# Designing a minibinder for a FlgN family protein

The target is a FlgN family protein from Desulfotomaculum nigrificans.

Target sequence: MEQLEHLYTIKKEKIEKILKLTIQQKLAIESQDVEQLHNLLAERQTVMDEVDGLNGEIGRLERSGLSSAMAESIRIFKREIDTLWQQIVVLDEQNKAALNRQFLEVKRKIIGLKNSKTVQQAYFPNRQQNFGYFVDNKK

Starting binder sequence: MDEEERERRERKRRELREILDLFDAAIDAIFGVKVPGDSSDEDDRWRFFKALNRLLIAAVELLLELKKLKKEIEE

The predicted pose of the binder on its target:
């Protein structure tokens, strides 16, 4: 009984850690610290794997049945975790958009090594042809 | 200028193109998919987010390799 609430407390703490790591990823992206971003993504993956273990244990205990008081406590935990998750998803989408712009900037710099169409064609020969009608990379 | 140096630079350029192709594929996978919102099944949202996190790690690793190769070609 108390074990299930304990597991939810730990799960909530780990979801809070995921949010903190996602905020730190935003800062790493803004400072163009790719090494730190890599470390933060790897740490986030580790915490998510720990949550998977918790979800397995939680599922087992929930299948054995819940009292009315326990069910209400669990609903509160689930609501709190869902609120945190919503914040994580929104922030992660913003981070991915910012990172995509940095990915494109790095590609632009690689093309600009010789600042010529010849270098662009050698490294990015037909990427733009996949979009055909709208994207003309001759410019 | 010697033949061995030319071959080495050609190998690095081929490697760069291969890594760029993988990078572009990773980017397309990441940005062609949205993490499901709060109306989706909790297990689906979780699995999806984990998959995207692994793809982001792969993309960042490729980015680090691209920066290393760019530096080597400039030298």
């Amino acid at each position: 009984m108390e074990q299930l609430e304990h597991l939810y407390t730990i799960k909530k703490e780990k979801i809070e850690k995921i949010l903190k790591l996602t905020i730190q990823q935003k800062l790493a992206i803004e400072s163009q610290d790719v090494e730190q971003l890599h470390n933060l993504l790897a740490e986030r993956q580790t915490v998510m794997d720990e949550v998977d273990g918790l979800n397995g244990e939680i599922g087992r205990l929930e299948r054995s049945g819940l009292s009315s008081a326990m069910a209400e406590s669990i609903r509160i935990f689930k609501r709190e975790i869902d609120t945190l998750w919503q914040q994580i998803v929104v922030l992660d989408e913003q981070n991915k958009a910012a990172l995509n712009r940095q990915f494109l900037e790095v590609k632009r710099k690689i093309i600009g090594l010789k600042n010529s169409k010849t270098v662009q064609q050698a490294y990015f020969p037909n990427r733009q042809q996949n979009f055909g009608y709208f994207v003309d990379n001759k410019k | 200028m010697d033949e061995e140096e030319r071959e080495r630079r050609e190998r690095k350029r081929r490697e760069l193109r291969e890594i760029l192709d993988l990078f572009d594929a990773a980017i397309d996978a990441i940005f062609g998919v949205k993490v499901p919102g709060d109306s989706s099944d909790e297990d689906d949202r979780w699995r999806f987010f984990k998959a995207l996190n692994r793809l982001l790690i792969a993309a960042v690793e490729l980015l680090l390799e691209l920066k290393k190769l760019k530096k080597e070609i400039e030298e």

None of these binders has been made or tested, so every structure and binding effect is a computed prediction.

## Contacts along both binder helices

The first candidate carries K34→R and R45→H. Binder K34 lies in a loop without lasting target contact, while R45, in helix 2, forms a salt bridge with target D82 and rests against W85. Is this candidate likely to gain or lose affinity?

Prediction: Likely neither, so the starting design remains the current lead. R34 still makes no lasting contact, and H45 only grazes W85. The bridge to D82 appears dispensable.

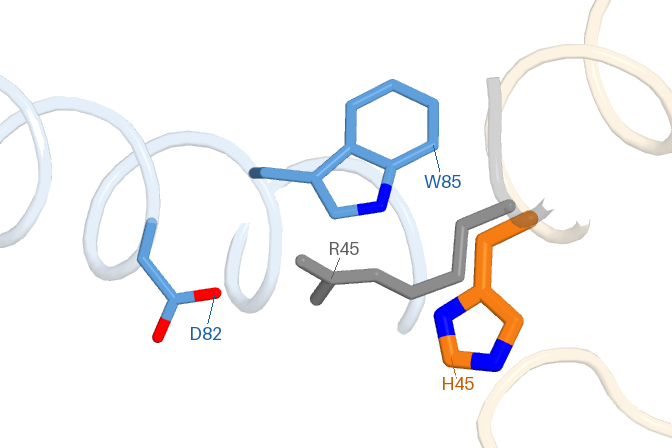
R45→H beside target D82 and W85, with the old side chain gray, the new one orange and target residues blue. In every panel, a dashed line is a polar contact in that particular model; a bond that most other predictions lack is treated as absent in the text.

Binder L16, in helix 1, brushes target I110, and K70, in helix 2, lies against target K109, I110 and L113. How does L16→M with K70→V stack up against the current lead?

Prediction: Roughly level, and neither is kept. M16 reaches target I110 and Y123, while the shorter V70 retains I110 and L113 but gives up K109. These small changes may offset each other.

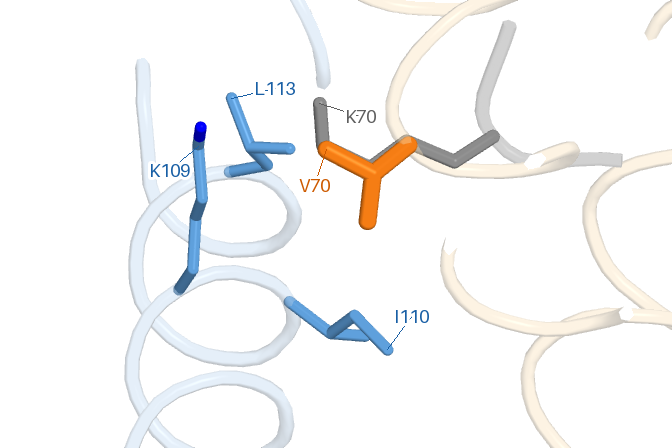
K70→V with target K109, I110 and L113.

In helix 1, binder D24 forms a salt bridge with target K107. Is D24→E predicted to strengthen or weaken binding?

Prediction: Neither; binding stays about the same, and D24 remains. The longer glutamate leans on K107 without the bridge. Added packing by binder L20 and F23 may compensate.

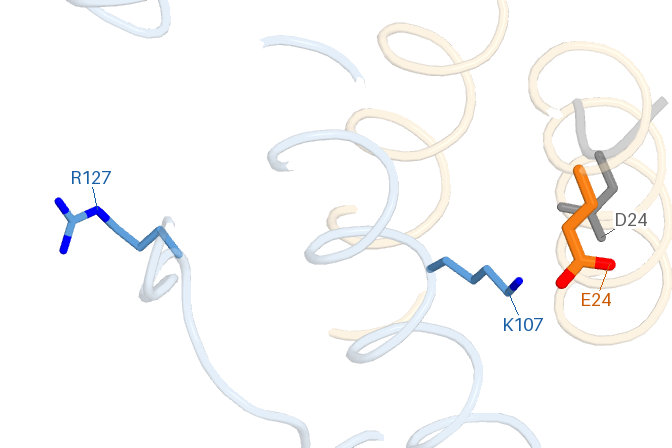
D24→E with target K107 and R127.

In helix 2, binder E61 packs and hydrogen-bonds with target H38, and E74 touches target L113. If the binder carried E61→V and E74→R, would its predicted binding get stronger?

Prediction: No, it would stay about the same, so the lead is unchanged. V61 cannot make that hydrogen bond and scarcely meets H38, while R74 has no lasting contact. Neither original contact seems essential.

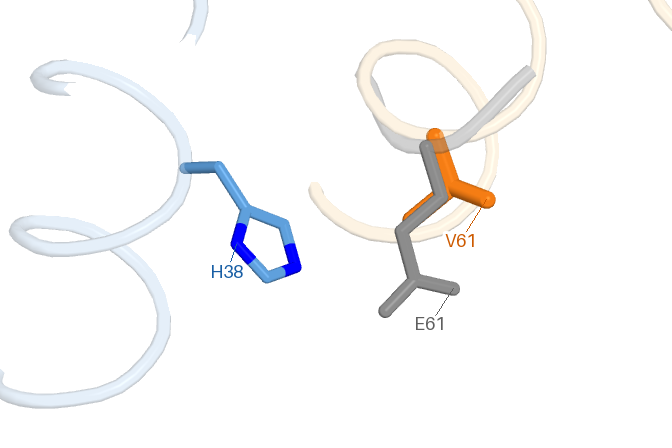
E61→V beside target H38.

Binder R17, in helix 1, rests on target Y123, and R45 contacts target D82 and W85. Should R17→D with R45→K be considered a gain-of-binding candidate?

Prediction: Yes, it gains binding and becomes the current lead, carrying both substitutions forward. D17 forms a salt bridge with target K114, which binder L16 now also touches, while K45 has no stable contact. Replacing a positive charge with a negative one near a lysine is a plausible cause, although neither substitution is tested alone.

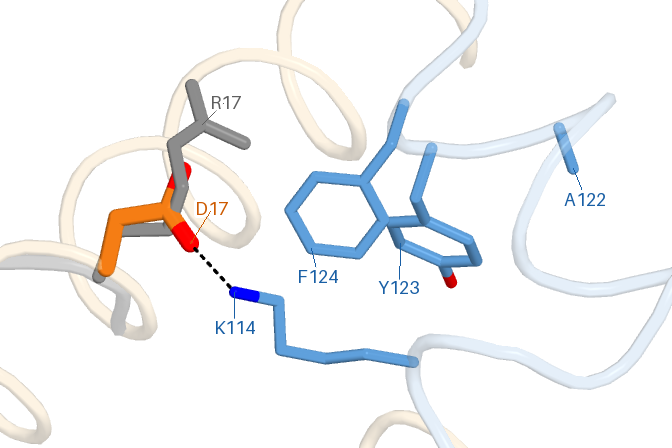
R17→D with target K114, A122, Y123 and F124.

In the new lead, binder F31 in helix 1 lies against target K96, N100 and F103, and E74 touches L113. How do F31→L and E74→D alter the modelled interaction?

Prediction: They leave its strength essentially unaltered and are set aside. The smaller L31 just brushes N100, and D74 just brushes L113. A new hydrogen bond from the backbone of binder V33 to target K96 may help cover the lost packing.

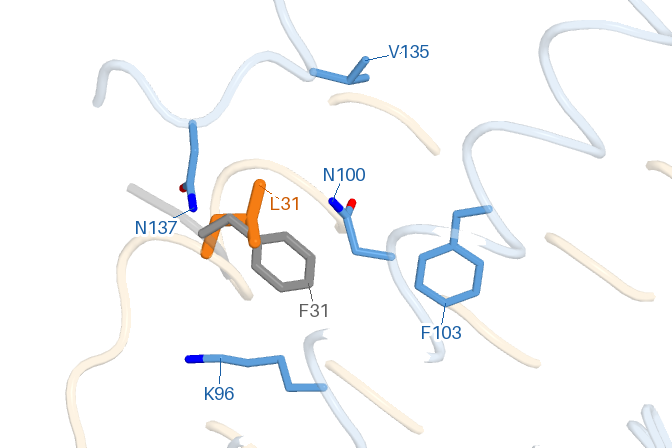
F31→L with target K96, N100 and F103.

## Helix 2 against target W85 and L41

Binder W46 packs against target M48, V51 and W85 and hydrogen-bonds to D52. Binder F49 sits among target R44, M48, W85, I88 and D92. Is a candidate with W46→F and F49→Q likely to gain or lose affinity?

Prediction: Affinity probably holds, and the lead stays. F46 keeps the same neighbors without the hydrogen bond, but Q49 retains only W85. Binder E42 gains a salt bridge with target K11 and contact with W85, and binder L52 meets target D92, which may make up the difference.

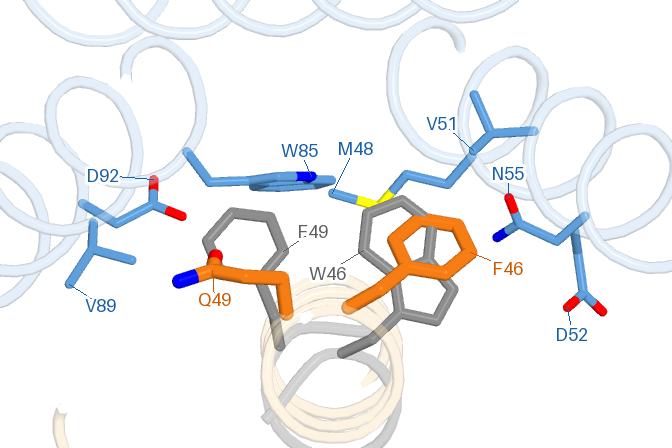
W46→F and F49→Q with target M48, V51, D52, W85 and D92.

The next candidate changes only binder F49, whose ring contacts target R44, M48, W85, I88 and D92. How does F49→D compare with the current lead?

Prediction: It falls behind and is dropped. D49 touches and hydrogen-bonds to W85 but loses the ring's other contacts. It also brings a negative charge close to target D92, so lost packing and repulsion probably both contribute.

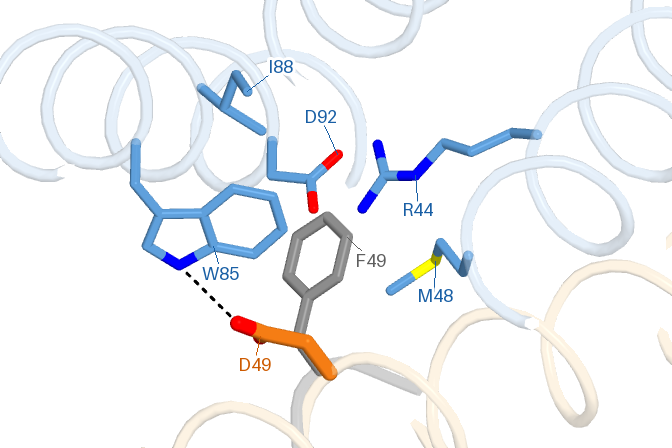
F49→D with target R44, M48, W85, I88 and D92.

Binder L56 nestles against target L41 and K96, and A59 faces target F103. Are L56→R and A59→M together predicted to strengthen or weaken binding?

Prediction: They weaken it, and neither is kept. Both larger side chains add contact with target L99, and R56 forms a salt bridge with D92, but it also approaches the positive R44. Repulsion or crowding could outweigh the added contacts, and either substitution could be responsible.

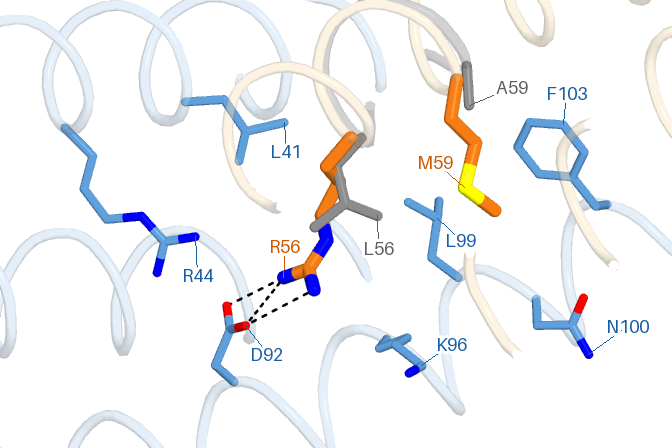
L56→R and A59→M with target L41, R44, D92, K96, L99 and F103.

Binder L56 spans target L41 and K96, while E74 touches L113 near the helix's end. With L56→A and E74→G, would predicted binding get stronger?

Prediction: No, it would weaken, so the lead stands. A56 keeps L41 but no longer reaches K96, and G74 hardly meets L113. Since other candidates tolerate changes at 74, lost leucine packing is the likelier cause, though glycine could also loosen the helix.

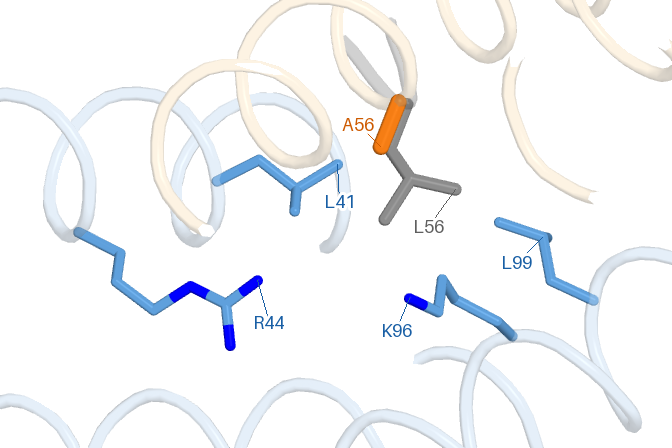
L56→A with target L41, R44, K96 and L99.

## The surface around target F103

Binder F31 contacts target K96, N100 and F103. Should F31→M count as a gain-of-binding substitution?

Prediction: No, it is neutral, and F31 stays. Methionine keeps K96 and N100 but loses F103, while the backbones of binder I30 and V33 gain hydrogen bonds to K96. Together with the leucine candidate, this suggests that position 31 does not need an aromatic ring.

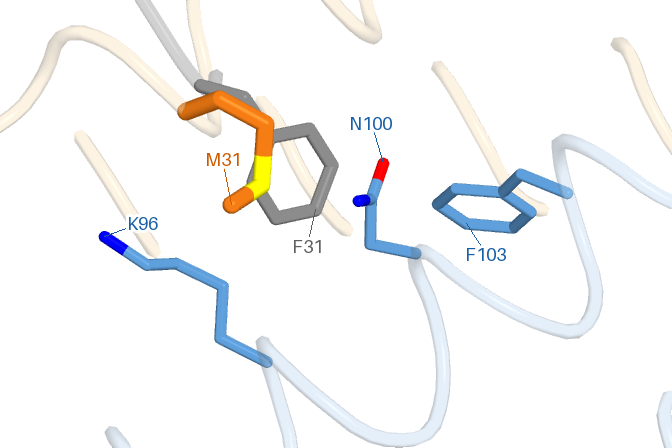
F31→M with target K96, N100 and F103.

In helix 2, binder L63 lies against the nonpolar target residues V34, F103 and V106. How does L63→E change the modelled interaction?

Prediction: The interaction is enhanced, and E63 joins the current lead. Glutamate touches the same residues, while binder F23 adds contact with target V106 and K107, and binder I27 with K107. Helix 1 may settle more snugly, but the contacts do not explain why a charge is favored here.

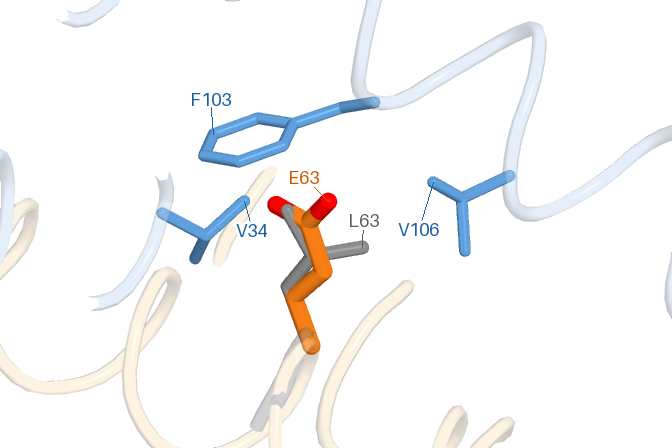
L63→E with target V34, F103 and V106.

Binder F23, in helix 1, now lies against target F103, V106 and K107. Is F23→M likely to gain or lose affinity?

Prediction: Likely to lose it, so F23 is retained. M23 holds only F103. Binder I27 also loses target K107, and binder F31 loses F103, despite some new contacts elsewhere. The broad, rigid ring probably supports this patch better than a flexible chain does.

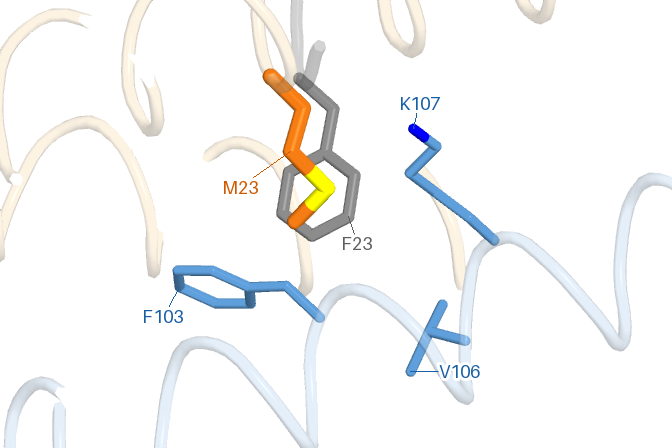
F23→M with target F103, V106 and K107.

Binder I27, in helix 1, contacts target F103 and K107, while L52, in helix 2, only skims target K96. Where does I27→Y with L52→Q stand against the current lead?

Prediction: Ahead of it, and both substitutions are carried forward. Y27 packs against target N100, F103 and L104 and hydrogen-bonds to N100, while Q52 hydrogen-bonds to K96. Both seem suited to a surface that mixes polar and nonpolar groups, but their contributions cannot be separated.

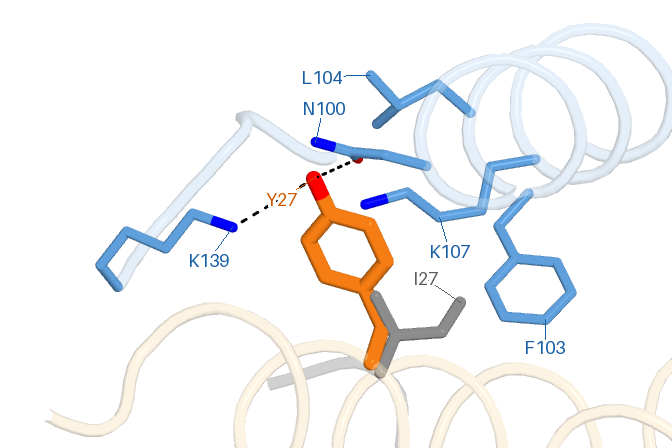
I27→Y with target N100, F103, L104 and K107.

## The middle of helix 2

Binder L56 sits against target L41 and K96, and K67 lightly touches target V34. Is L56→S with K67→L predicted to strengthen or weaken binding?

Prediction: It weakens binding greatly and is discarded. S56 keeps only L41, L67 makes no lasting contact, and binder F23 loses target V106. Small, polar serine probably fills the leucine's space poorly. Every candidate that replaces L56 fares worse, though each also carries a second substitution.

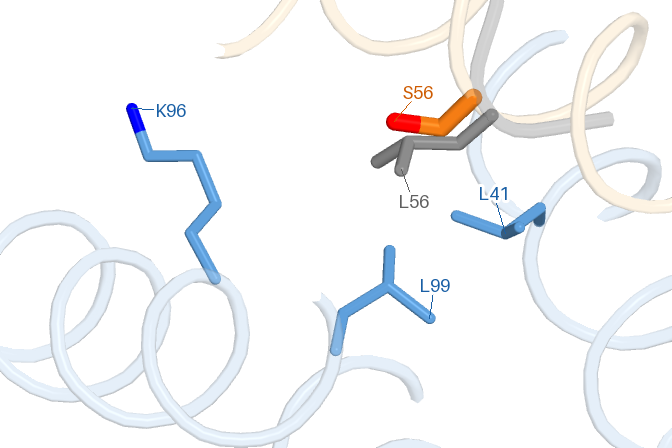
L56→S with target L41, K96 and L99.

Binder R6, in helix 1, has no lasting target contact, while F49 sits among target R44, M48, W85, I88 and D92. Would R6→T with F49→Q make predicted binding stronger?

Prediction: No, it would become much weaker, and the lead stands. T6 makes no lasting contact either, Q49 retains only W85, and binder F23 loses target V106. Losing the ring is the likeliest cause, though R6→T is not tested alone. The earlier, neutral candidate with Q49 had a different background, including W46→F and new contacts from binder E42 that are not gained here.

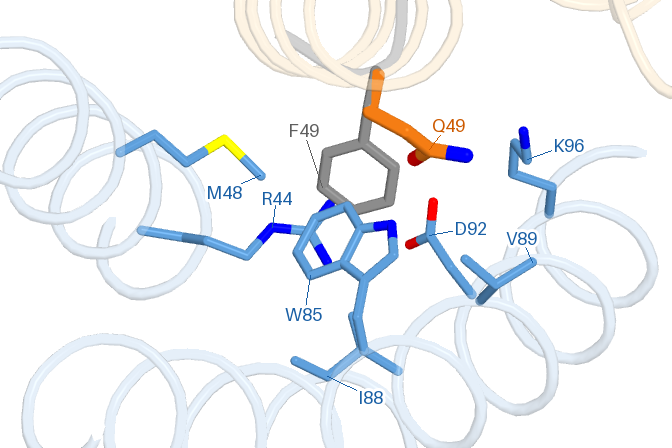
F49→Q with target R44, M48, W85, I88 and D92.

## The whole interface

The best design carries R17→D, I27→Y, R45→K, L52→Q and L63→E. It is predicted to bind far better than the starting design, with a confidently modelled interface.

Final binder sequence: MDEEERERRERKRRELDEILDLFDAAYDAIFGVKVPGDSSDEDDKWRFFKAQNRLLIAAVELELELKKLKKEIEE

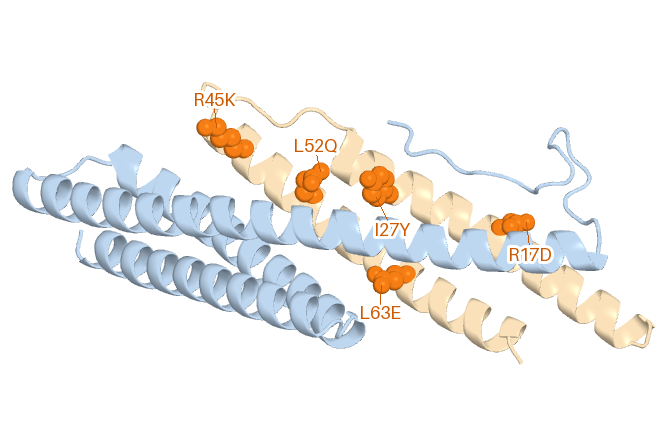
The final complex, with the target pale blue, the binder pale orange and the side chains that differ from the start as orange spheres.

The predictions favor well-fitted nonpolar side chains at the main packing sites: binder F23 against target F103 and V106, F49 against M48, W85 and I88, and L56 against L41 and K96. Binder W46, K50 and N53 contact the surface around target M48 throughout, and phenylalanine is tolerated at 46 in the one pairing tried.

Around these sites, the predictions favor polar groups with target partners. Binder D17 pairs with target K114, aromatic Y27 with N100, and Q52 with K96, although each arrives as part of a double substitution. Glutamate is favored over leucine at 63, and in the final model it hydrogen-bonds to target Q102. Positions 24, 31, 45, 61, 70 and 74 appear more forgiving.

The changes to avoid, according to the predictions, are methionine at 23, an acid at 49 beside target D92, and glutamine at 49 without compensating contacts. Shrinking L56 also looks unfavorable, as does combining arginine there with a bulkier residue at 59.